# Mutations in a minibinder against a Snodgrassella alvi peptidase domain

A tryptophan on a β-strand, with aliphatic side chains nearby, was the most distinctive residue of the site examined here. The target was the peptidase S24/S26A/S26B/S26C domain-containing protein of Snodgrassella alvi. The starting binder, 63 residues long, met it with two helices, their connecting loop and an extended C-terminal tail.

Target sequence: MVEVSEKWARNNIGNNLKSISIITASGDSMHPTFHNGDWLFVDQTINFYEGDGIYVFASAIGLKVKRLQRALNGDLWVVSDNKAYTIDVIPKSELDTIKICGKVVATLRLERI

Starting binder sequence: SFEQARYDAFQAALRQAVERVFEEAKARNGGKLDVDERVQAEIRAALFQVQREHGMPPPPVPV

No affinity was measured: all structures and binding outcomes below are computed predictions. Each mutant was made from the working design, the best sequence up to that point, and compared with it. Every mutated residue belonged to the binder.

## 1. Positions 36 and 40

The first mutant carried asparagine in place of Asp36 and arginine in place of Gln40. Asp36, in the connecting loop, had no lasting target contact, while Gln40, in the second helix, lay against target Leu108. The mutant was predicted to behave as an improved binder and became the working design.

Arg40 kept the Leu108 contact, Asn36 stayed uninvolved, and binder Glu19 gained hydrogen bonds to the backbone of target Gly14 and Asn16. The more positive charge may have suited the nearby target glutamates, but neither mutation could be credited alone.

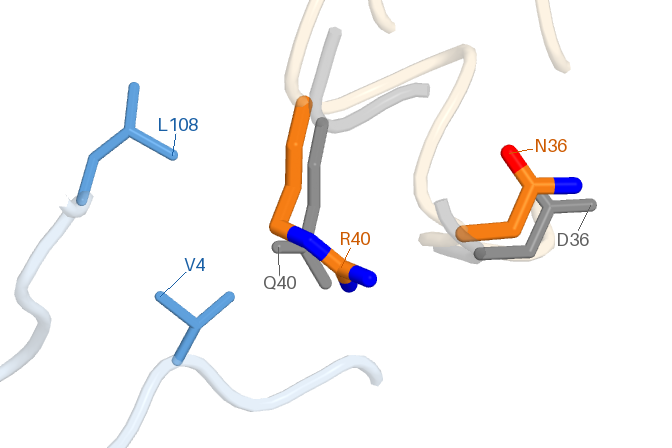
Arginine in place of Gln40, accompanied by asparagine in place of Asp36, near target Val4 and Leu108, with old side chains gray, new ones orange and target residues blue. These views use one predicted model apiece and draw its polar contacts as dashes; the description keeps to bonds found in a majority of the models.

## 2. Position 40

Lysine was put in place of Arg40, which rested on target Leu108. With lysine installed, the model indicated an equivalent binder, and arginine was retained.

Lys40 also touched Leu108 and formed a salt bridge with target Glu3, while binder Glu19 lost its new hydrogen bonds. Either long, basic side chain apparently served here.

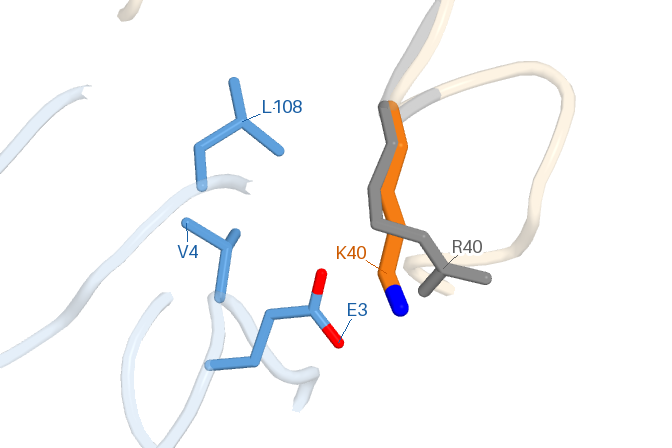
Lysine in place of Arg40, with target Glu3, Val4 and Leu108.

## 3. Position 11

Asparagine was put in place of Gln11, a first-helix residue that touched target Ile22 and hydrogen-bonded to its backbone. The predictions suggested that this mutant bound far worse, and it was discarded.

No reliable bound arrangement emerged, so its contacts could not be read. Asparagine is one methylene shorter than glutamine, and its amide may have fallen short of the target strand.

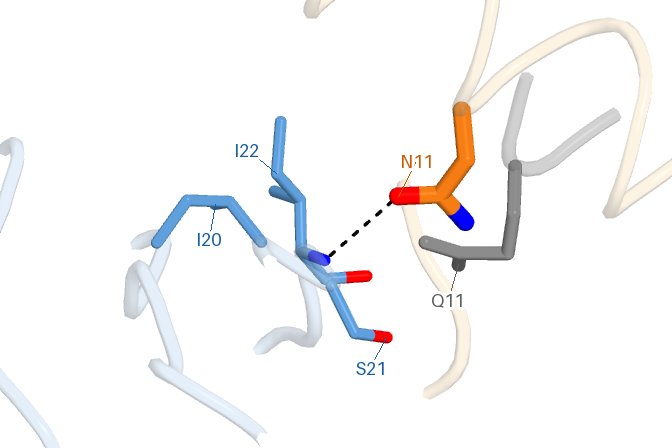
Asparagine in place of Gln11, with target Ile20, Ser21 and Ile22.

## 4. Positions 35 and 60

This mutant had phenylalanine in place of Val35, a loop residue touching target Val4 and Glu6, and valine in place of Pro60, which grazed target Thr24 and Ser26. It was computed to bind about as tightly as the working design and was not adopted.

Phe35 kept valine's partners and added target Ser5, while Val60 settled against Ser26. Both positions seemed to accept another nonpolar residue, though opposing effects could have cancelled.

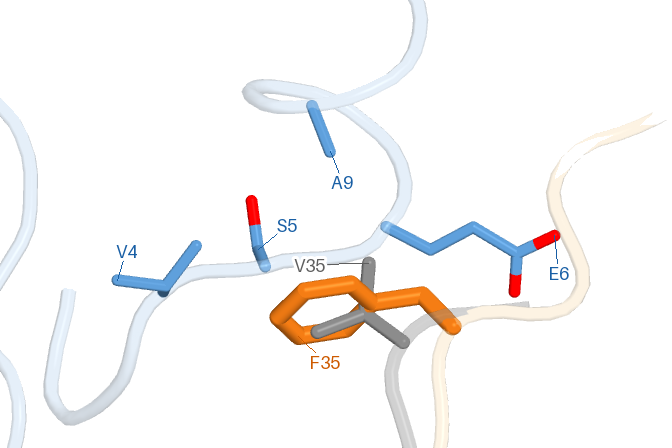
Phenylalanine in place of Val35, with target Val4, Ser5, Glu6 and Ala9.

## 5. Positions 14 and 48

Phenylalanine in place of Leu14 was paired with leucine in place of Phe48. Leu14, in the first helix, contacted target Ile22, whereas Phe48, in the second, had no persistent partner. Predicted affinity declined, and the pair was dropped.

Phe14 still met Ile22 and Leu48 reached target Trp39, but binder Gln51 lost that tryptophan and Glu19 lost its hydrogen bonds. Exchanging aromatic and aliphatic bulk may have disturbed the seating of the helices.

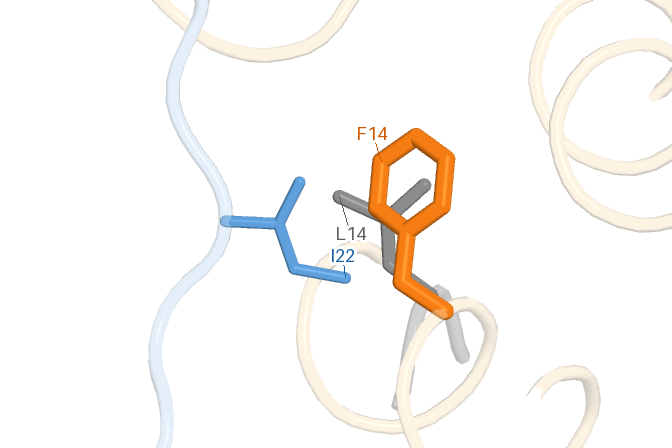
Phenylalanine in place of Leu14, with target Ile22.

## 6. Position 35

Lysine was put in place of Val35, the loop residue against target Val4 and Glu6. The modelled complex seemed far more loosely bound, so valine stayed.

Lys35 only brushed target Ser5, Glu6 and Lys7, forming no salt bridge, and binder Ile43 lost target Leu108. Since valine and phenylalanine both reached Val4, this position probably needed nonpolar surface more than a charge opposite to that of Glu6.

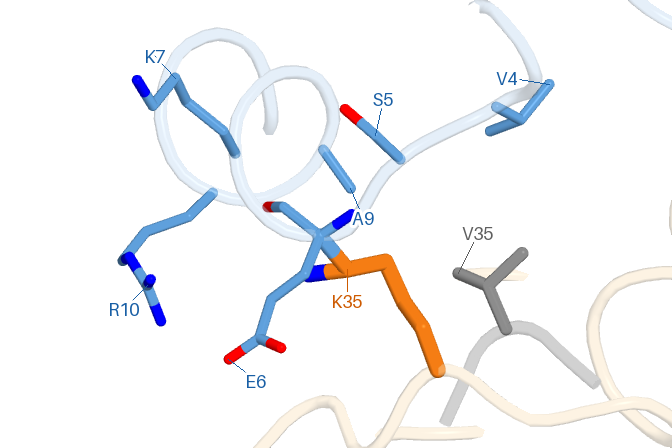
Lysine in place of Val35, with target Val4, Ser5, Glu6, Lys7, Ala9 and Arg10.

## 7. Position 58

Isoleucine was put in place of Pro58, a tail residue then touching target Thr24. The mutant behaved in the predictions as an improved binder and became the working design.

Ile58 spread across target Ile22, Ile23, Thr24 and Trp39, and binder Arg15 gained a hydrogen bond to the backbone of target Leu17. Fuller coverage of this largely hydrophobic patch may have helped in this sequence background.

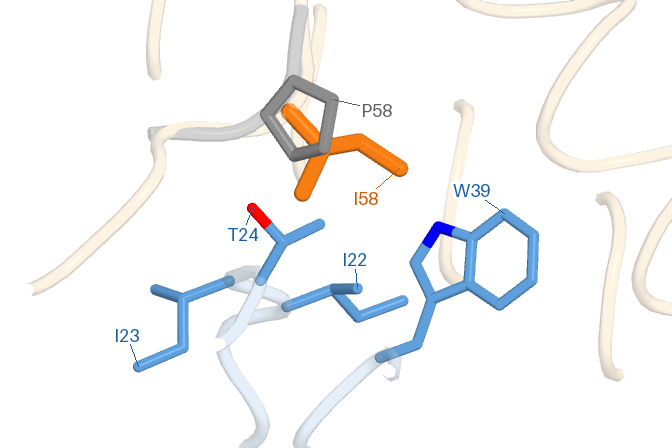
Isoleucine in place of Pro58, with target Ile22, Ile23, Thr24 and Trp39.

## 8. Positions 37 and 43

The second helix received glutamine in place of Glu37, which had no stable contact, and arginine in place of Ile43, which lay on target Leu108. With these installed, the binder was expected to prove greatly inferior, and neither was kept.

Gln37 remained free. Arg43 exchanged Leu108 for target Phe41 and a salt bridge with target Glu6, while binder Phe22 lost target Val4. A charge among hydrophobic residues plausibly cost more than the salt bridge repaid, although arginine was not tested alone.

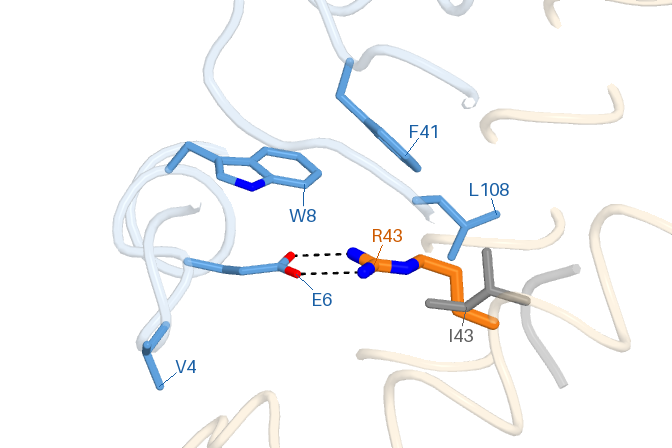
Arginine in place of Ile43, with target Val4, Glu6, Trp8, Phe41 and Leu108.

## 9. Positions 33 and 62

Alanine in place of Leu33 accompanied tyrosine in place of Pro62. Leu33, in the loop, touched target Ala9, and Pro62, in the tail strand, shared a backbone hydrogen bond with target Val65. The model suggested weaker binding, and the mutant was set aside.

Tyr62 preserved that bond and added target Ser26, whereas Ala33 merely skimmed target Glu6. Lost cover over Ala9 or lost proline rigidity could each have contributed.

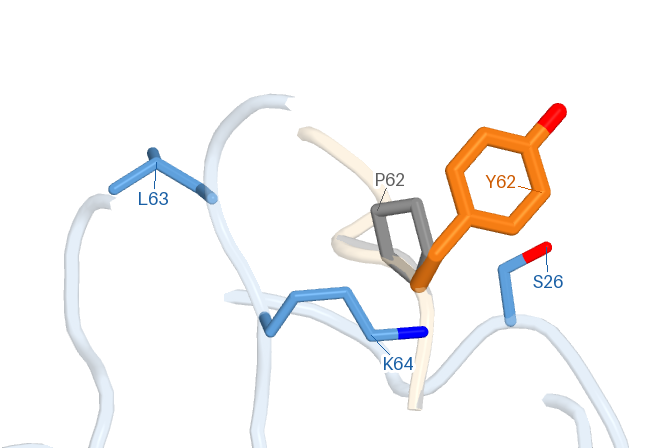
Tyrosine in place of Pro62, with target Ser26, Leu63 and Lys64.

## 10. Positions 11 and 19

The first helix received tyrosine in place of Gln11 and histidine in place of Glu19. Gln11 touched target Ser21 and bonded to the Ile22 backbone, while Glu19 lay against target Leu17. The result was a much looser predicted binder than the working design, which was retained.

Tyr11 still hydrogen-bonded to Ile22 and leaned on it. His19 left Leu17 for target Ile13, bonding to its backbone. Hydrogen bonding alone evidently did not suffice, and either ring may have fitted poorly.

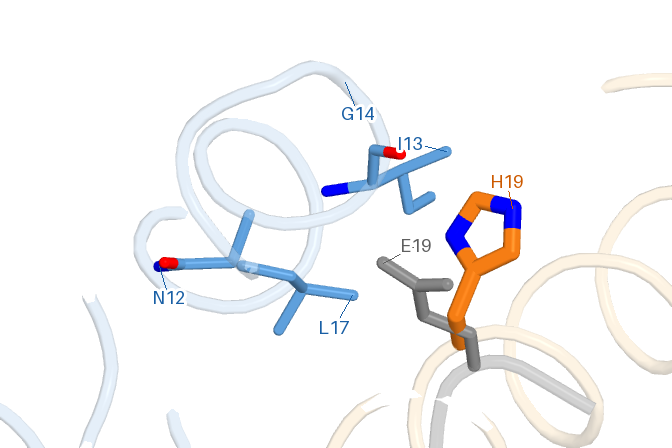
Histidine in place of Glu19, with target Asn12, Ile13, Gly14 and Leu17.

## 11. Positions 23 and 57

This mutant had isoleucine in place of Glu23, a first-helix residue touching target Ile13, and glutamate in place of Pro57, a tail residue without a steady partner. Computed affinity improved, and both mutations entered the working design.

Ile23 scarcely met Ile13 and Glu57 had no lasting contact, so their own contacts did not explain the gain. The effect may have been indirect, since binder Val18 reached target Phe41 and Glu19 regained its bond to the target Asn16 backbone.

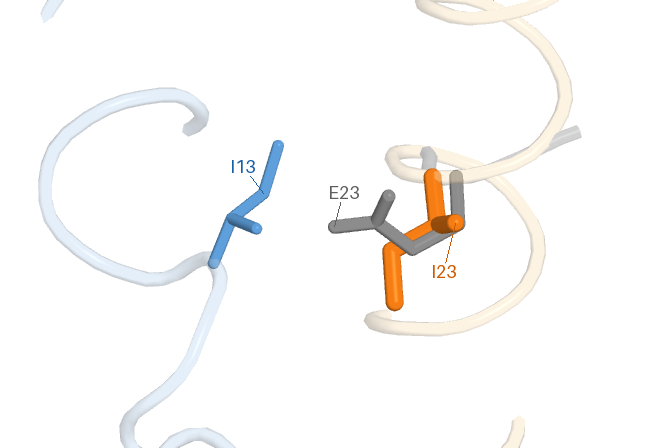
Isoleucine in place of Glu23, with target Ile13.

## 12. Position 22

Alanine was put in place of Phe22, whose ring projected from the first helix against target Val4, Trp8, Ala9 and Ile13. The modelled complex seemed more loosely bound, and phenylalanine was kept.

Ala22 reached only Ile13, and binder Glu19 lost its bonds to target Gly14 and Asn16. A methyl group probably left much of this hydrophobic hollow empty.

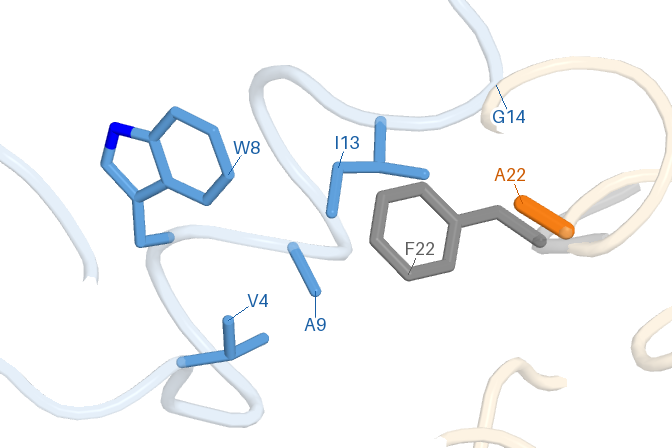
Alanine in place of Phe22, with target Val4, Trp8, Ala9, Ile13 and Gly14.

## 13. Positions 26 and 44

Isoleucine in place of Lys26 was combined with methionine in place of Arg44. Lys26 grazed target Ile13. Arg44, in the second helix, contacted target Trp39, Leu108 and Glu111 and hydrogen-bonded to the Arg109 backbone. The mutant was predicted to be a severely compromised binder and was discarded.

Ile26 remained peripheral. Met44 touched target Trp39 and Leu110 but lost arginine's other partners. Methionine offers length without a hydrogen-bond donor, making position 44 the likelier, though unproven, cause.

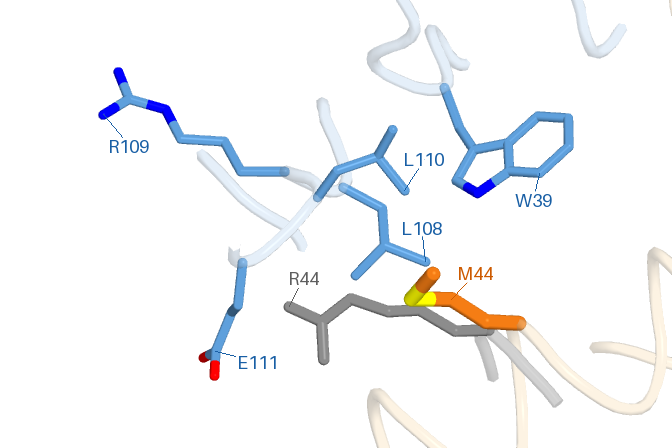
Methionine in place of Arg44, with target Trp39, Leu108, Arg109, Leu110 and Glu111.

## 14. Positions 11 and 19

Phenylalanine was put in place of Gln11, which bonded to the target Ile22 backbone, and lysine in place of Glu19, which touched target Asn16 and Leu17 and bonded to the Gly14 and Asn16 backbone. With both installed, the model indicated an inferior binder, and the pair was dropped.

Phe11 lay on Ile22 without a hydrogen bond, and Lys19 barely reached target Ile13 and Leu17. Neither side chain can accept a bond from a backbone amide, so either loss could have mattered.

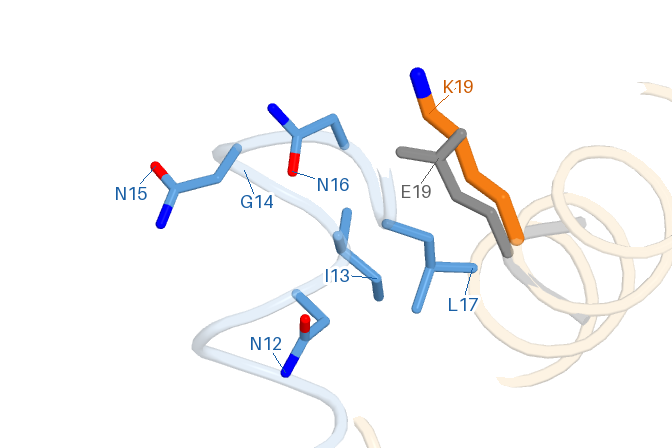
Lysine in place of Glu19, with the target stretch from Asn12 to Leu17.

## 15. Positions 14 and 15

This mutant carried isoleucine in place of Leu14, which touched target Ile22, and glutamine in place of Arg15, which lay along target Leu17 and Ile20 and bonded to the latter's backbone. The predictions pointed to far worse binding, and the working design stood.

Ile14 kept Ile22, and Gln15 kept the hydrogen bond but traded Ile20 packing for target Lys18. Binder Gln11 and Glu19 lost their bonds to target Ile22 and Asn16, respectively. Either β-branching or shorter reach may have shifted the helix.

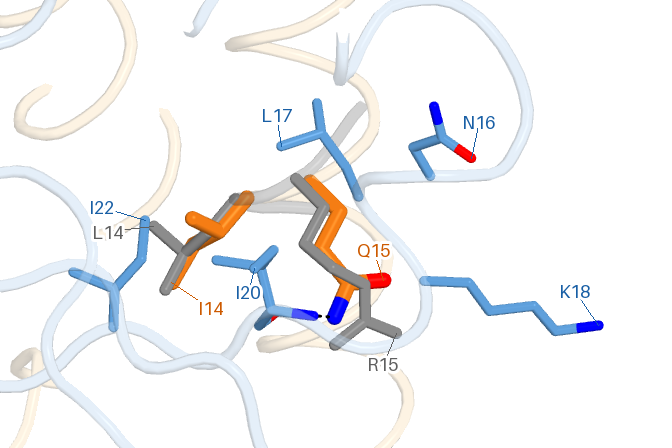
Glutamine in place of Arg15 and isoleucine in place of Leu14, with target Asn16, Leu17, Lys18, Ile20 and Ile22.

## 16. Position 33

Tyrosine was put in place of Leu33, the loop residue against target Ala9 and Arg10. This mutant was a looser predicted binder than the working design and was not adopted.

Tyr33 kept both partners and added target Glu6 and Ile13, while binder Asp34 no longer sat near the like-charged Glu6. These seemingly favorable changes did not explain the decline. With alanine also appearing in a poorer mutant, leucine's intermediate size may have fitted best.

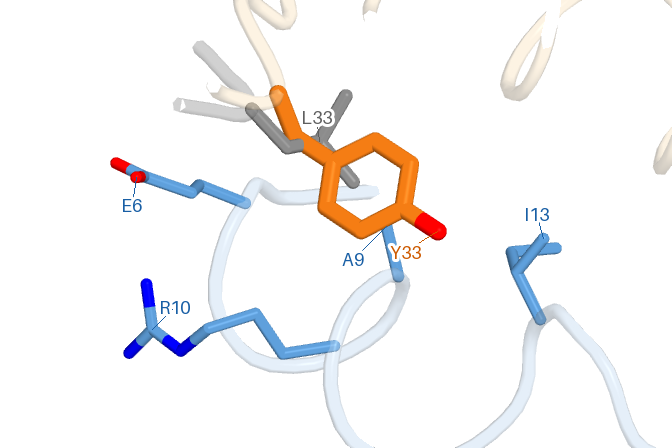
Tyrosine in place of Leu33, with target Glu6, Ala9, Arg10 and Ile13.

## 17. Position 58

Proline was restored in place of Ile58, which covered target Ile22, Ile23, Thr24 and Trp39. Predicted affinity held roughly steady, and isoleucine remained.

Pro58 missed Trp39 but now reached Ile22 and Ile23 as well as Thr24, more than it had before mutant 7. Isoleucine's earlier advantage thus seemed to depend on context, perhaps because the neighboring Pro57 had since been replaced.

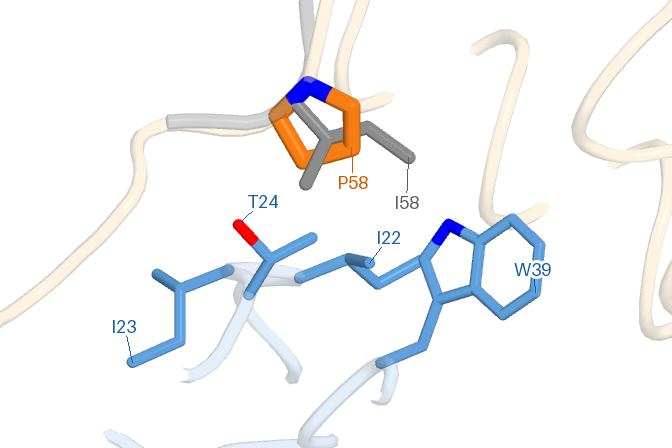
Proline in place of Ile58, with target Ile22, Ile23, Thr24 and Trp39.

## 18. Positions 15 and 22

Glutamate in place of Arg15 was paired with tyrosine in place of Phe22. Arg15 contacted target Leu17 and Ile20, bonding to the Ile20 backbone, and Phe22 sat among target Val4, Trp8, Ala9 and Ile13. The modelled complex seemed much more loosely bound, and the mutant was discarded.

Tyr22 preserved the ring's contacts. Glu15 touched target Lys18 and Ile20 but lost Leu17 and the hydrogen bond, and binder Glu19 lost its bonds too. Replacing arginine was the more plausible cause, although a poorly accommodated tyrosine hydroxyl could not be excluded.

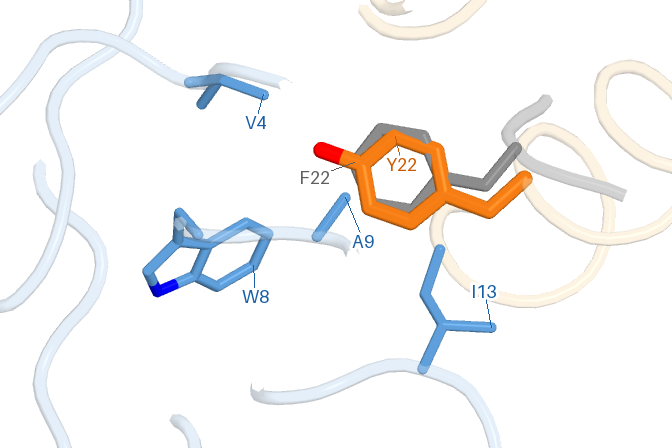
Tyrosine in place of Phe22, with target Val4, Trp8, Ala9 and Ile13.

## The final design and the target's preferences

The best design was mutant 11, which differed from the start by Ile23, Asn36, Arg40, Glu57 and Ile58. It was predicted to bind far better than the starting binder, with a confidently modelled interface.

Final binder sequence: SFEQARYDAFQAALRQAVERVFIEAKARNGGKLDVNERVRAEIRAALFQVQREHGMEIPPVPV

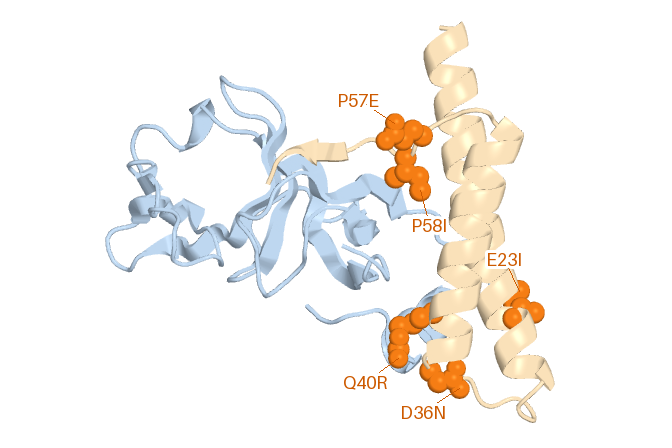
The whole final complex, with the target pale blue, the binder pale orange and side chains differing from the start as orange spheres.

Along the first helix, the predictions favored polar side chains that reached the target backbone: Gln11 to target Ile22, Arg15 to Ile20, and Glu19 to Gly14 and Asn16. They also favored Leu14 against target Ile22 and the ring of Phe22 beside target Trp8. In the loop, nonpolar residues were preferred, with leucine at 33 and valine or phenylalanine at 35.

In the second helix, the predictions favored arginine or lysine at 40, hydrophobic Ile43 on target Leu108, and Arg44 between target Trp39 and Glu111. The tail placed isoleucine or proline at 58 over target Ile22 and Ile23, then paired through its backbone with target Thr24, Ser26 and Val65. Binder Val61 and Val63 made extensive contacts there but were never varied.

Single mutations argued against shortening binder residues 11 or 22, placing lysine at 35, or enlarging 33 to tyrosine. Paired mutations argued less directly against a charge at 43 and against replacing Leu14, Arg15, Glu19 or Arg44. Overall, the predictions favored well-fitted nonpolar packing and backbone hydrogen bonds over added bulk or new salt bridges.